This binder is a 68-residue minibinder of two helices, modelled against an archaeal class IV adenylate cyclase. All structures and binding verdicts here come from computation, not from experiment.

Target sequence: MMKEIELKVLEVNAETVKGKLEKLGFKKVFEGMIHSCYFDMNGKLRETGRVLRLRRRGDTTLLTYKEVTYERFKKALEIELEVSSFDEMKAILERLGFKVYLRVTKHRISYKGKDGNVVLDTIIEPIKIPTYAEIESSSSRKVDKIIRKLGLSDMKIVNWNEETVINYYMNTLRKAD

Starting design: SLEAIERRQAQFARFAESTGRDLREAEARAEGGDEDDLELVRMIRNRFAFQAEYHQEQIAELLEELQQ

Computed backbone of the complex, before any changes:
């Protein structure tokens, strides 16, 4: 069980960021499609900053529980387990009274570095969202330092969860109509 | 819904309080003129301004929906 400190940088150029990460010594550790279902029981988890998520990542299925706060950075306590069956785990959660409130399909590229991790996410469902970077570390100073080294200091930087990012772009799409 | 408005207001209030404290701390560290410290101050200010604007837009939309 670990706490992670995170910020998201919206609307990055994926190729530029990848080049800088490799120059800074980050190592690519994953690239592929991710399919996630988020579960809640009448809003009770979301009201208290909790997340329950079932995720298929390549051939691996992951059940994740998070407790998050939204102060200066997104801070999360995370418990994650590999489970053998997406469908059976989903059925268990539904029998316990949880319901899926958000489904996300995205392409992810993950990099690991000495001082933190960086992922590049491009959401495809429920709507297409420009690539954003997530910068994670055990220290808020390290998160900010990575952002500066990637040349991203002037970008839109948020402490939002994935649902808030999606809602932001859904609102932008509605206004364009 | 009213519950959605209350949840968003509470979330933003926690963000604003924490950001305000962080900004004062970052400004104090930047008094020496160090470029990295000054850039952090600017990053915190920009982050707050963007999220505050988005928060106000979300509240306005929820209030409009509630009044219908």
């Amino acid at each position: 069980m670990m706490k992670e400190i995170e910020l998201k940088v919206l609307e990055v150029n994926a190729e530029t960021v990848k080049g800088k990460l490799e120059k800074l010594g980050f190592k690519k550790v994953f690239e592929g499609m991710i399919h996630s279902c988020y579960f809640d029981m009448n809003g009770k988890l979301r009201e208290t900053g909790r997340v329950l998520r079932l995720r298929r990542r390549g051939d691996t299925t992951l059940l994740t529980y998070k407790e998050v706060t939204y102060e200066r950075f997104k801070k999360a306590l995370e418990i994650e387990l590999e489970v053998s069956s997406f469908d059976e785990m989903k059925a268990i959660l539904e029998r316990l009274g949880f319901k899926v409130y958000l489904r996300v399909t995205k392409h992810r590229i993950s990099y690991k570095g000495k001082d933190g991790n960086v992922v590049l996410d491009t959401i495809i469902e429920p709507i297409k969202i420009p690539t954003y970077a997530e910068i994670e570390s055990s220290s808020s100073r390290k998160v900010d330092k990575i952002i500066r080294k990637l040349g991203l200091s002037d970008m839109k930087i948020v402490n939002w969860n994935e649902e808030t990012v999606i809602n932001y772009y859904m609102n932008t799409l509605r206004k364009a109509d | 819904s009213l519950e959605a408005i209350e949840r968003r207001q509470a979330q933003f209030a926690r963000f604003a309080e924490s950001t305000g404290r962080d900004l004062r701390e970052a400004e104090a560290r930047a008094e020496g003129g160090d470029e990295d410290d000054l850039e952090l101050v600017r990053m915190i200010r920009n982050r707050f301004a963007f999220q505050a604007e988005y928060h106000q837009e979300q509240i306005a939309e929820l209030l409009e929906e509630l009044q219908q």

The binder's second helix makes most of the contacts. Its L40 and M43 rest against the target helix bearing D144, while F50 and Y54 meet a largely hydrophobic patch around the target's W160 and Y168. The first helix lies along the target's Y70, E71 and R72, where binder D22 forms a salt bridge with R72. Each candidate is compared with the baseline, the best design so far.

The D22->Y variant, modelled in complex with the target, is seemingly a stronger binder. Tyrosine gives up the salt bridge but still packs against target R72, reaches F73 and D144, and hydrogen-bonds to D144. A broad ring with a polar tip appears to suit this mixed surface. The candidate becomes the baseline.

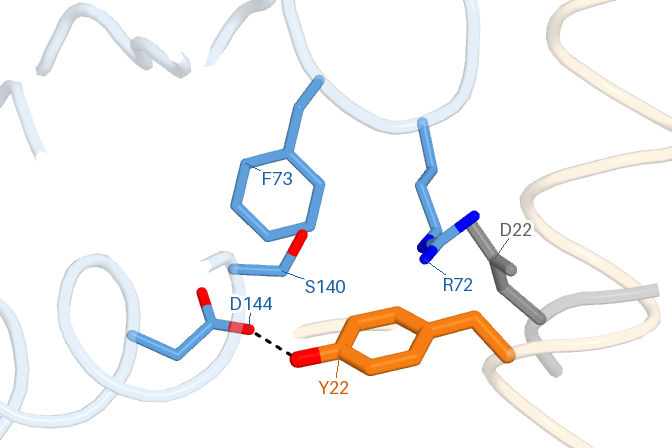
D22->Y beside target R72, F73, S140 and D144, with the old side chain gray, the new one orange and target residues blue. Here and below, any dashes link polar atoms that lie close in one sampled model; only those that persist from model to model count as bonds in the text.

Introduced into this binder, R47->Q is a major predicted setback. In the second helix, R47 forms a salt bridge with target D144 and leans on I157. Neutral glutamine cannot supply that charge, which may matter in this baseline, but the model finds no reliable placement for the variant.

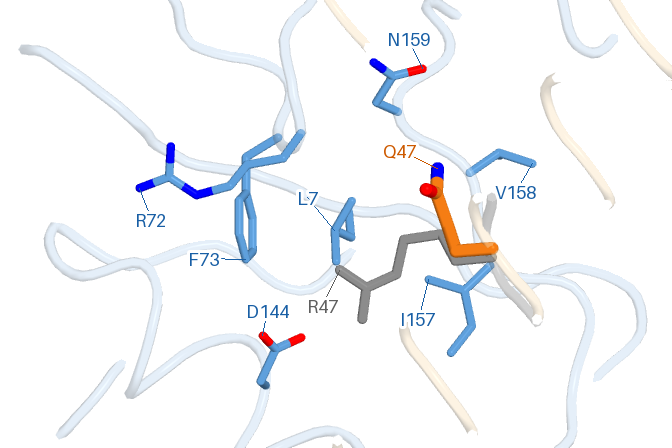
R47->Q overlaid on the baseline pose, near target R72, D144 and I157.

Predicted binding after F15->Y + Y22->K is far worse than the baseline's. Binder F15 had touched target E71, R72 and N159, and the variant no longer docks convincingly. Lysine removes the ring at 22 and could put a positive charge beside R72, though this pairing cannot assign the blame.

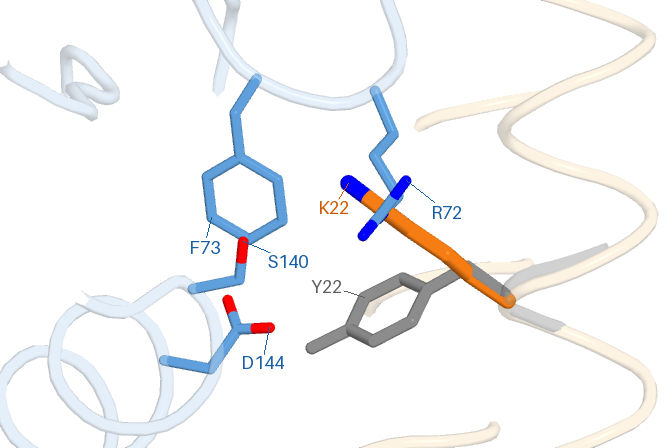
Y22->K overlaid on the baseline pose, near target R72, F73, S140 and D144.

The R47->E variant is modelled as a much weaker binder, with an uncertain pose. Reversing the charge would turn an attraction to target D144 into a repulsion, a plausible cause.

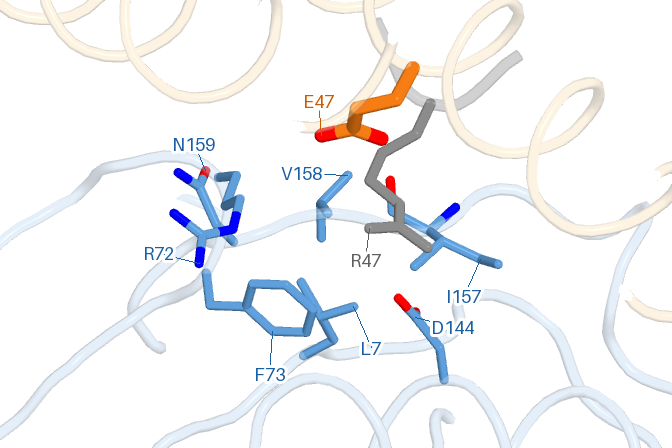
R47->E overlaid on the baseline pose, near target R72, D144 and I157.

R29->Q, in the first helix, is computed to be a large setback. Binder R29 sits near the like-charged target R141, whereas glutamine makes no lasting contact. Elsewhere, binder E25 gains a salt bridge with R72 and F15 leaves N159. Relieving a repulsion would normally help, so these contacts do not explain the loss.

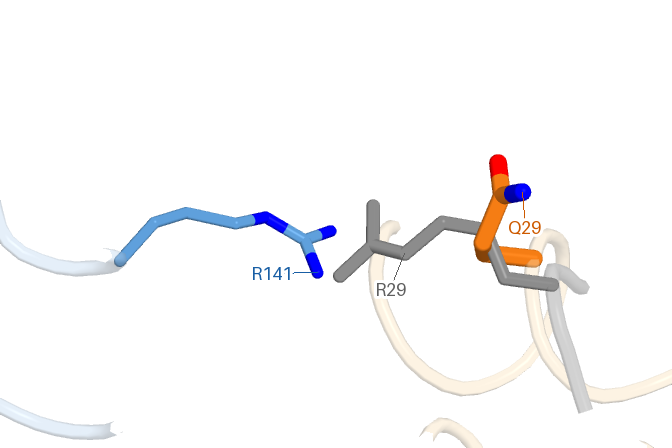
R29->Q beside target R141.

With L40->H + Y54->W, predicted binding is better than the baseline's. Leucine only rested against target D144; histidine hydrogen-bonds to it and also packs against R148, a sensible fit for a charged surface. Tryptophan stays on target W160 and trades Y168 for T164. Binder Q51 also gains a hydrogen bond to the N159 backbone, while E57 loses its salt bridge with K175. Neither mutation can be credited alone, and both are carried forward.

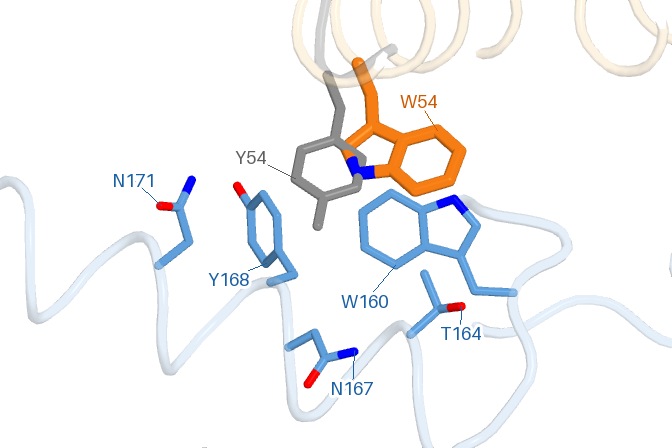
Y54->W among target W160, T164, N167, Y168 and N171.

The R42->K variant seems no different as a binder in the model. Arginine in the second helix forms a salt bridge with target D154, which lysine only grazes. That bridge apparently contributes little, and the baseline keeps R42.

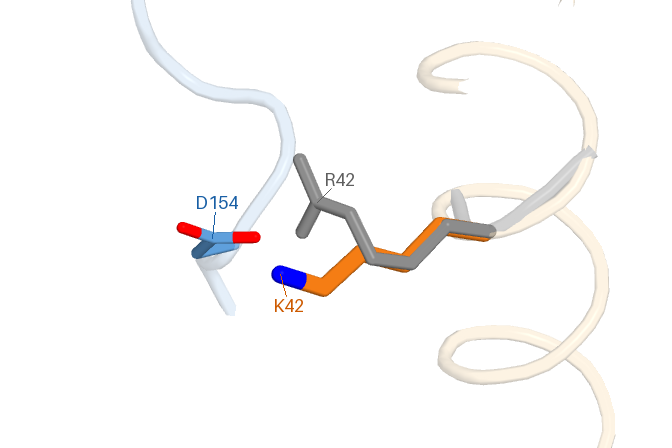
R42->K beside target D154.

Introduced into the present baseline, R47->Q is a predicted improvement. The salt bridge with target D144 and the contact with L7 go, but glutamine stays against I157 and hydrogen-bonds to R72, including its backbone. In the first helix, T19 now packs on R72 and R21 forms a salt bridge with target E71.

This same mutation fared badly before H40 and W54 arrived. Perhaps H40, by engaging D144, makes the arginine dispensable. A mutation's verdict can depend on its neighbours, and this time Q47 joins the baseline.

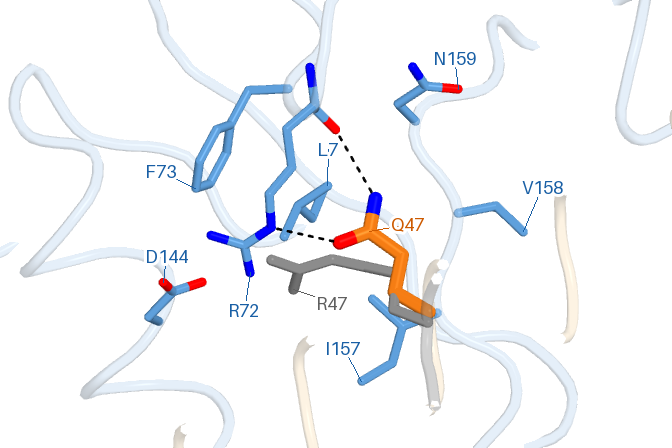
R47->Q among target L7, R72, D144 and I157.

Binding after Q47->Y is predicted to fall far below the baseline's. Tyrosine keeps the bond to the target R72 backbone and adds packing with L7 and V158, but loses the other hydrogen bond to R72. Binder R21 also loses its bridge to E71, and Q51 its bond to the N159 backbone. The bulky ring probably disturbs the surrounding polar network.

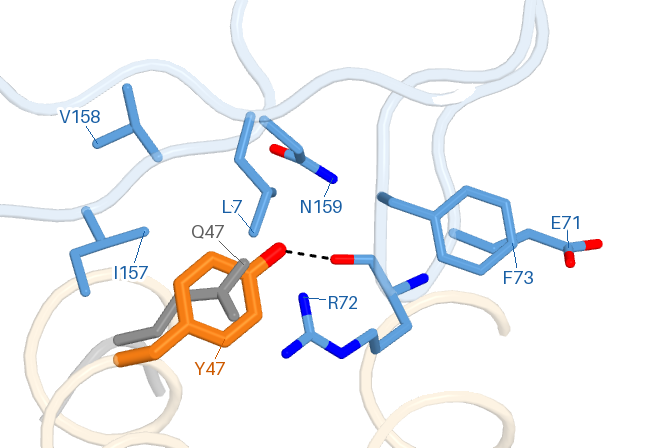
Q47->Y among target L7, R72, I157 and V158.

The E39->L variant, modelled with the target, appears to bind about as well as the baseline. Leucine loses the hydrogen bond to target S153 but still packs against S153 and R148, and binder F50 picks up L10. Neither the charge nor that bond looks essential. E39 stays.

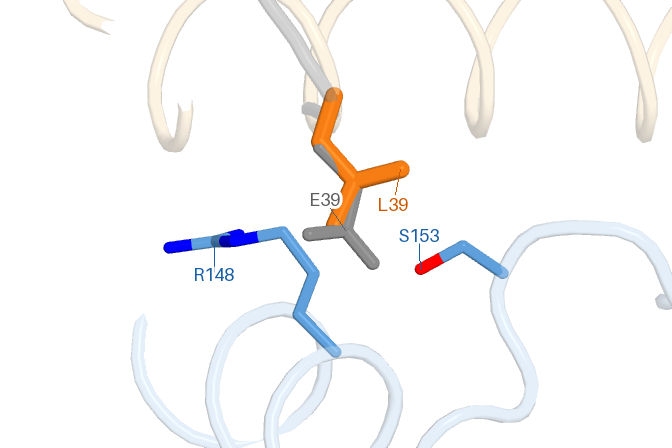
E39->L beside target R148 and S153.

E39->Q is a severe setback for predicted binding. Glutamine loses R148 and only brushes S153. Since leucine is tolerated, lost packing is a likelier cause than lost charge, although the contacts do not show why such a similar side chain pulls away.

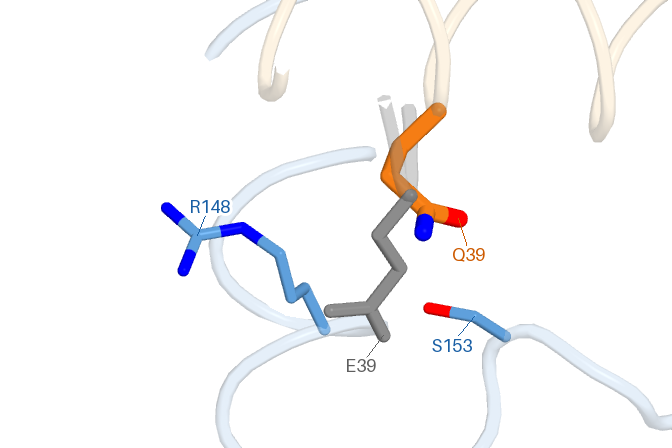
E39->Q beside target R148 and S153.

Computed binding after Q51->K is much poorer than the baseline's, and no dependable pose emerges. Binder Q51 lies against target V158 and hydrogen-bonds to N159, including its backbone. An amide can both donate and accept hydrogen bonds, while lysine only donates, which may be why it fails to substitute.

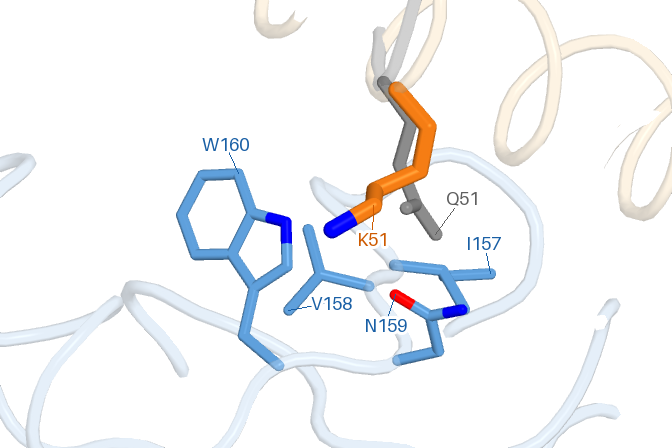
Q51->K overlaid on the baseline pose, near target I157, V158, N159 and W160.

The Y22->W + Q51->W variant is predicted to be a far weaker binder, again without a trustworthy placement. In the current baseline, Y22 packs against target R72, F73 and S140 and hydrogen-bonds to S140. The larger rings replace both that hydroxyl and the amide facing N159, and either change could be responsible.

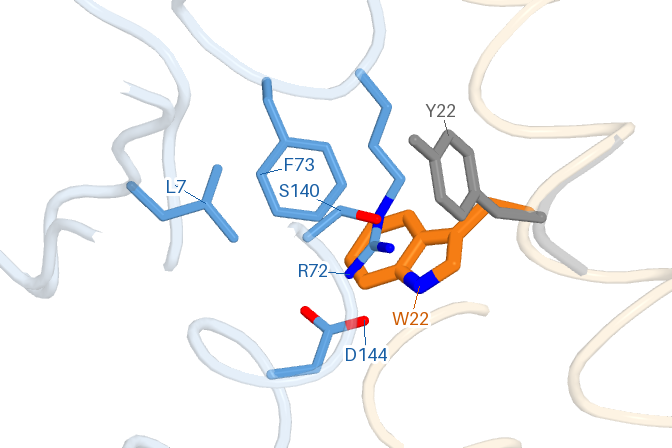
Y22->W overlaid on the baseline pose, near target R72, F73, S140 and D144.

Introduced together, Y22->L + I44->F are expected to harm binding greatly, and the complex cannot be modelled with confidence. Both binder positions had packed against target R72. Leucine lacks the ring and hydroxyl, and phenylalanine may crowd the site, but their effects cannot be separated.

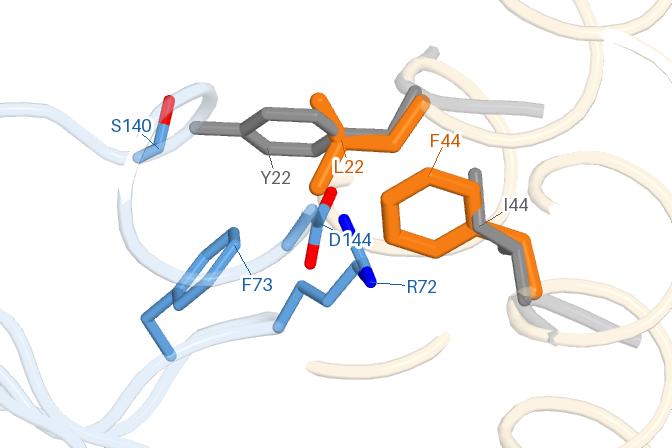
Y22->L + I44->F overlaid on the baseline pose, near target R72, F73, S140 and D144.

Predicted binding after H40->W is far below the baseline's, with no settled pose. Histidine now hydrogen-bonds to both target D144 and R148. Tryptophan is larger and lacks an accepting ring nitrogen, so it probably cannot bridge the pair.

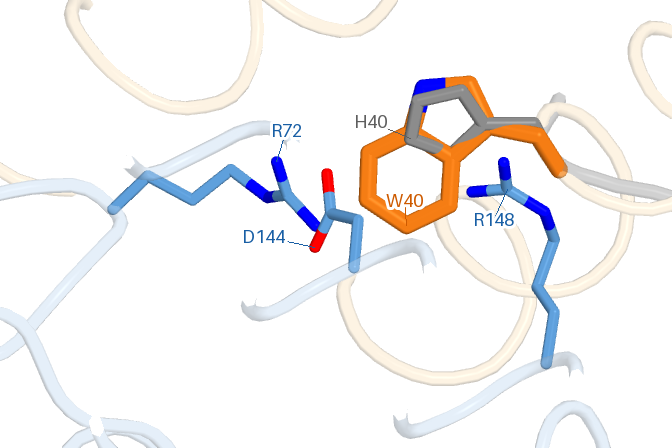
H40->W overlaid on the baseline pose, near target R72, D144 and R148.

The F15->Y variant is modelled as roughly equal to the baseline. The ring stays against target R72 and leaves E71, and the hydroxyl gains no hydrogen bond. F15 is retained. This points to Y22->K as the likelier problem in the earlier pairing, though the baseline has since changed.

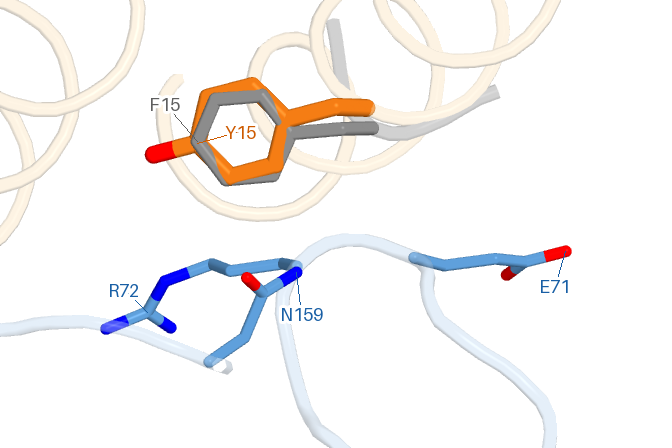
F15->Y beside target E71, R72 and N159.

The best design overall carries D22->Y + L40->H + R47->Q + Y54->W. It is predicted to bind far better than the start, and its interface is modelled with confidence.

Final design: SLEAIERRQAQFARFAESTGRYLREAEARAEGGDEDDLEHVRMIRNQFAFQAEWHQEQIAELLEELQQ

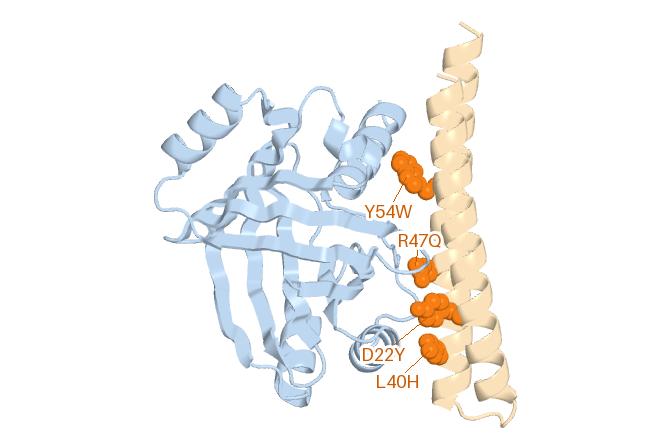
The final complex, with the target pale blue, the binder pale orange and the mutated side chains as orange spheres.

For this target, the predictions favor surrounding R72 with an aromatic residue at binder position 15, tyrosine at 22 and glutamine at 47, the last only once H40 and W54 are present. Target D144 and R148 suit a compact polar ring at 40, with glutamate or leucine packing alongside at 39. Binder M43 covers target I147 and I157, Q51 supplies an amide for N159, and the aromatic F50 and W54 cover W160 and Y168.

The predictions argue against larger rings at 40 and 47, glutamate at 47, lysine at 51, and glutamine at 29 or 39. Every replacement of Y22 also fares poorly, though always alongside another mutation. Well-fitting rings and hydrogen bonds appear to serve this surface better than added bulk, and some salt bridges can be given up.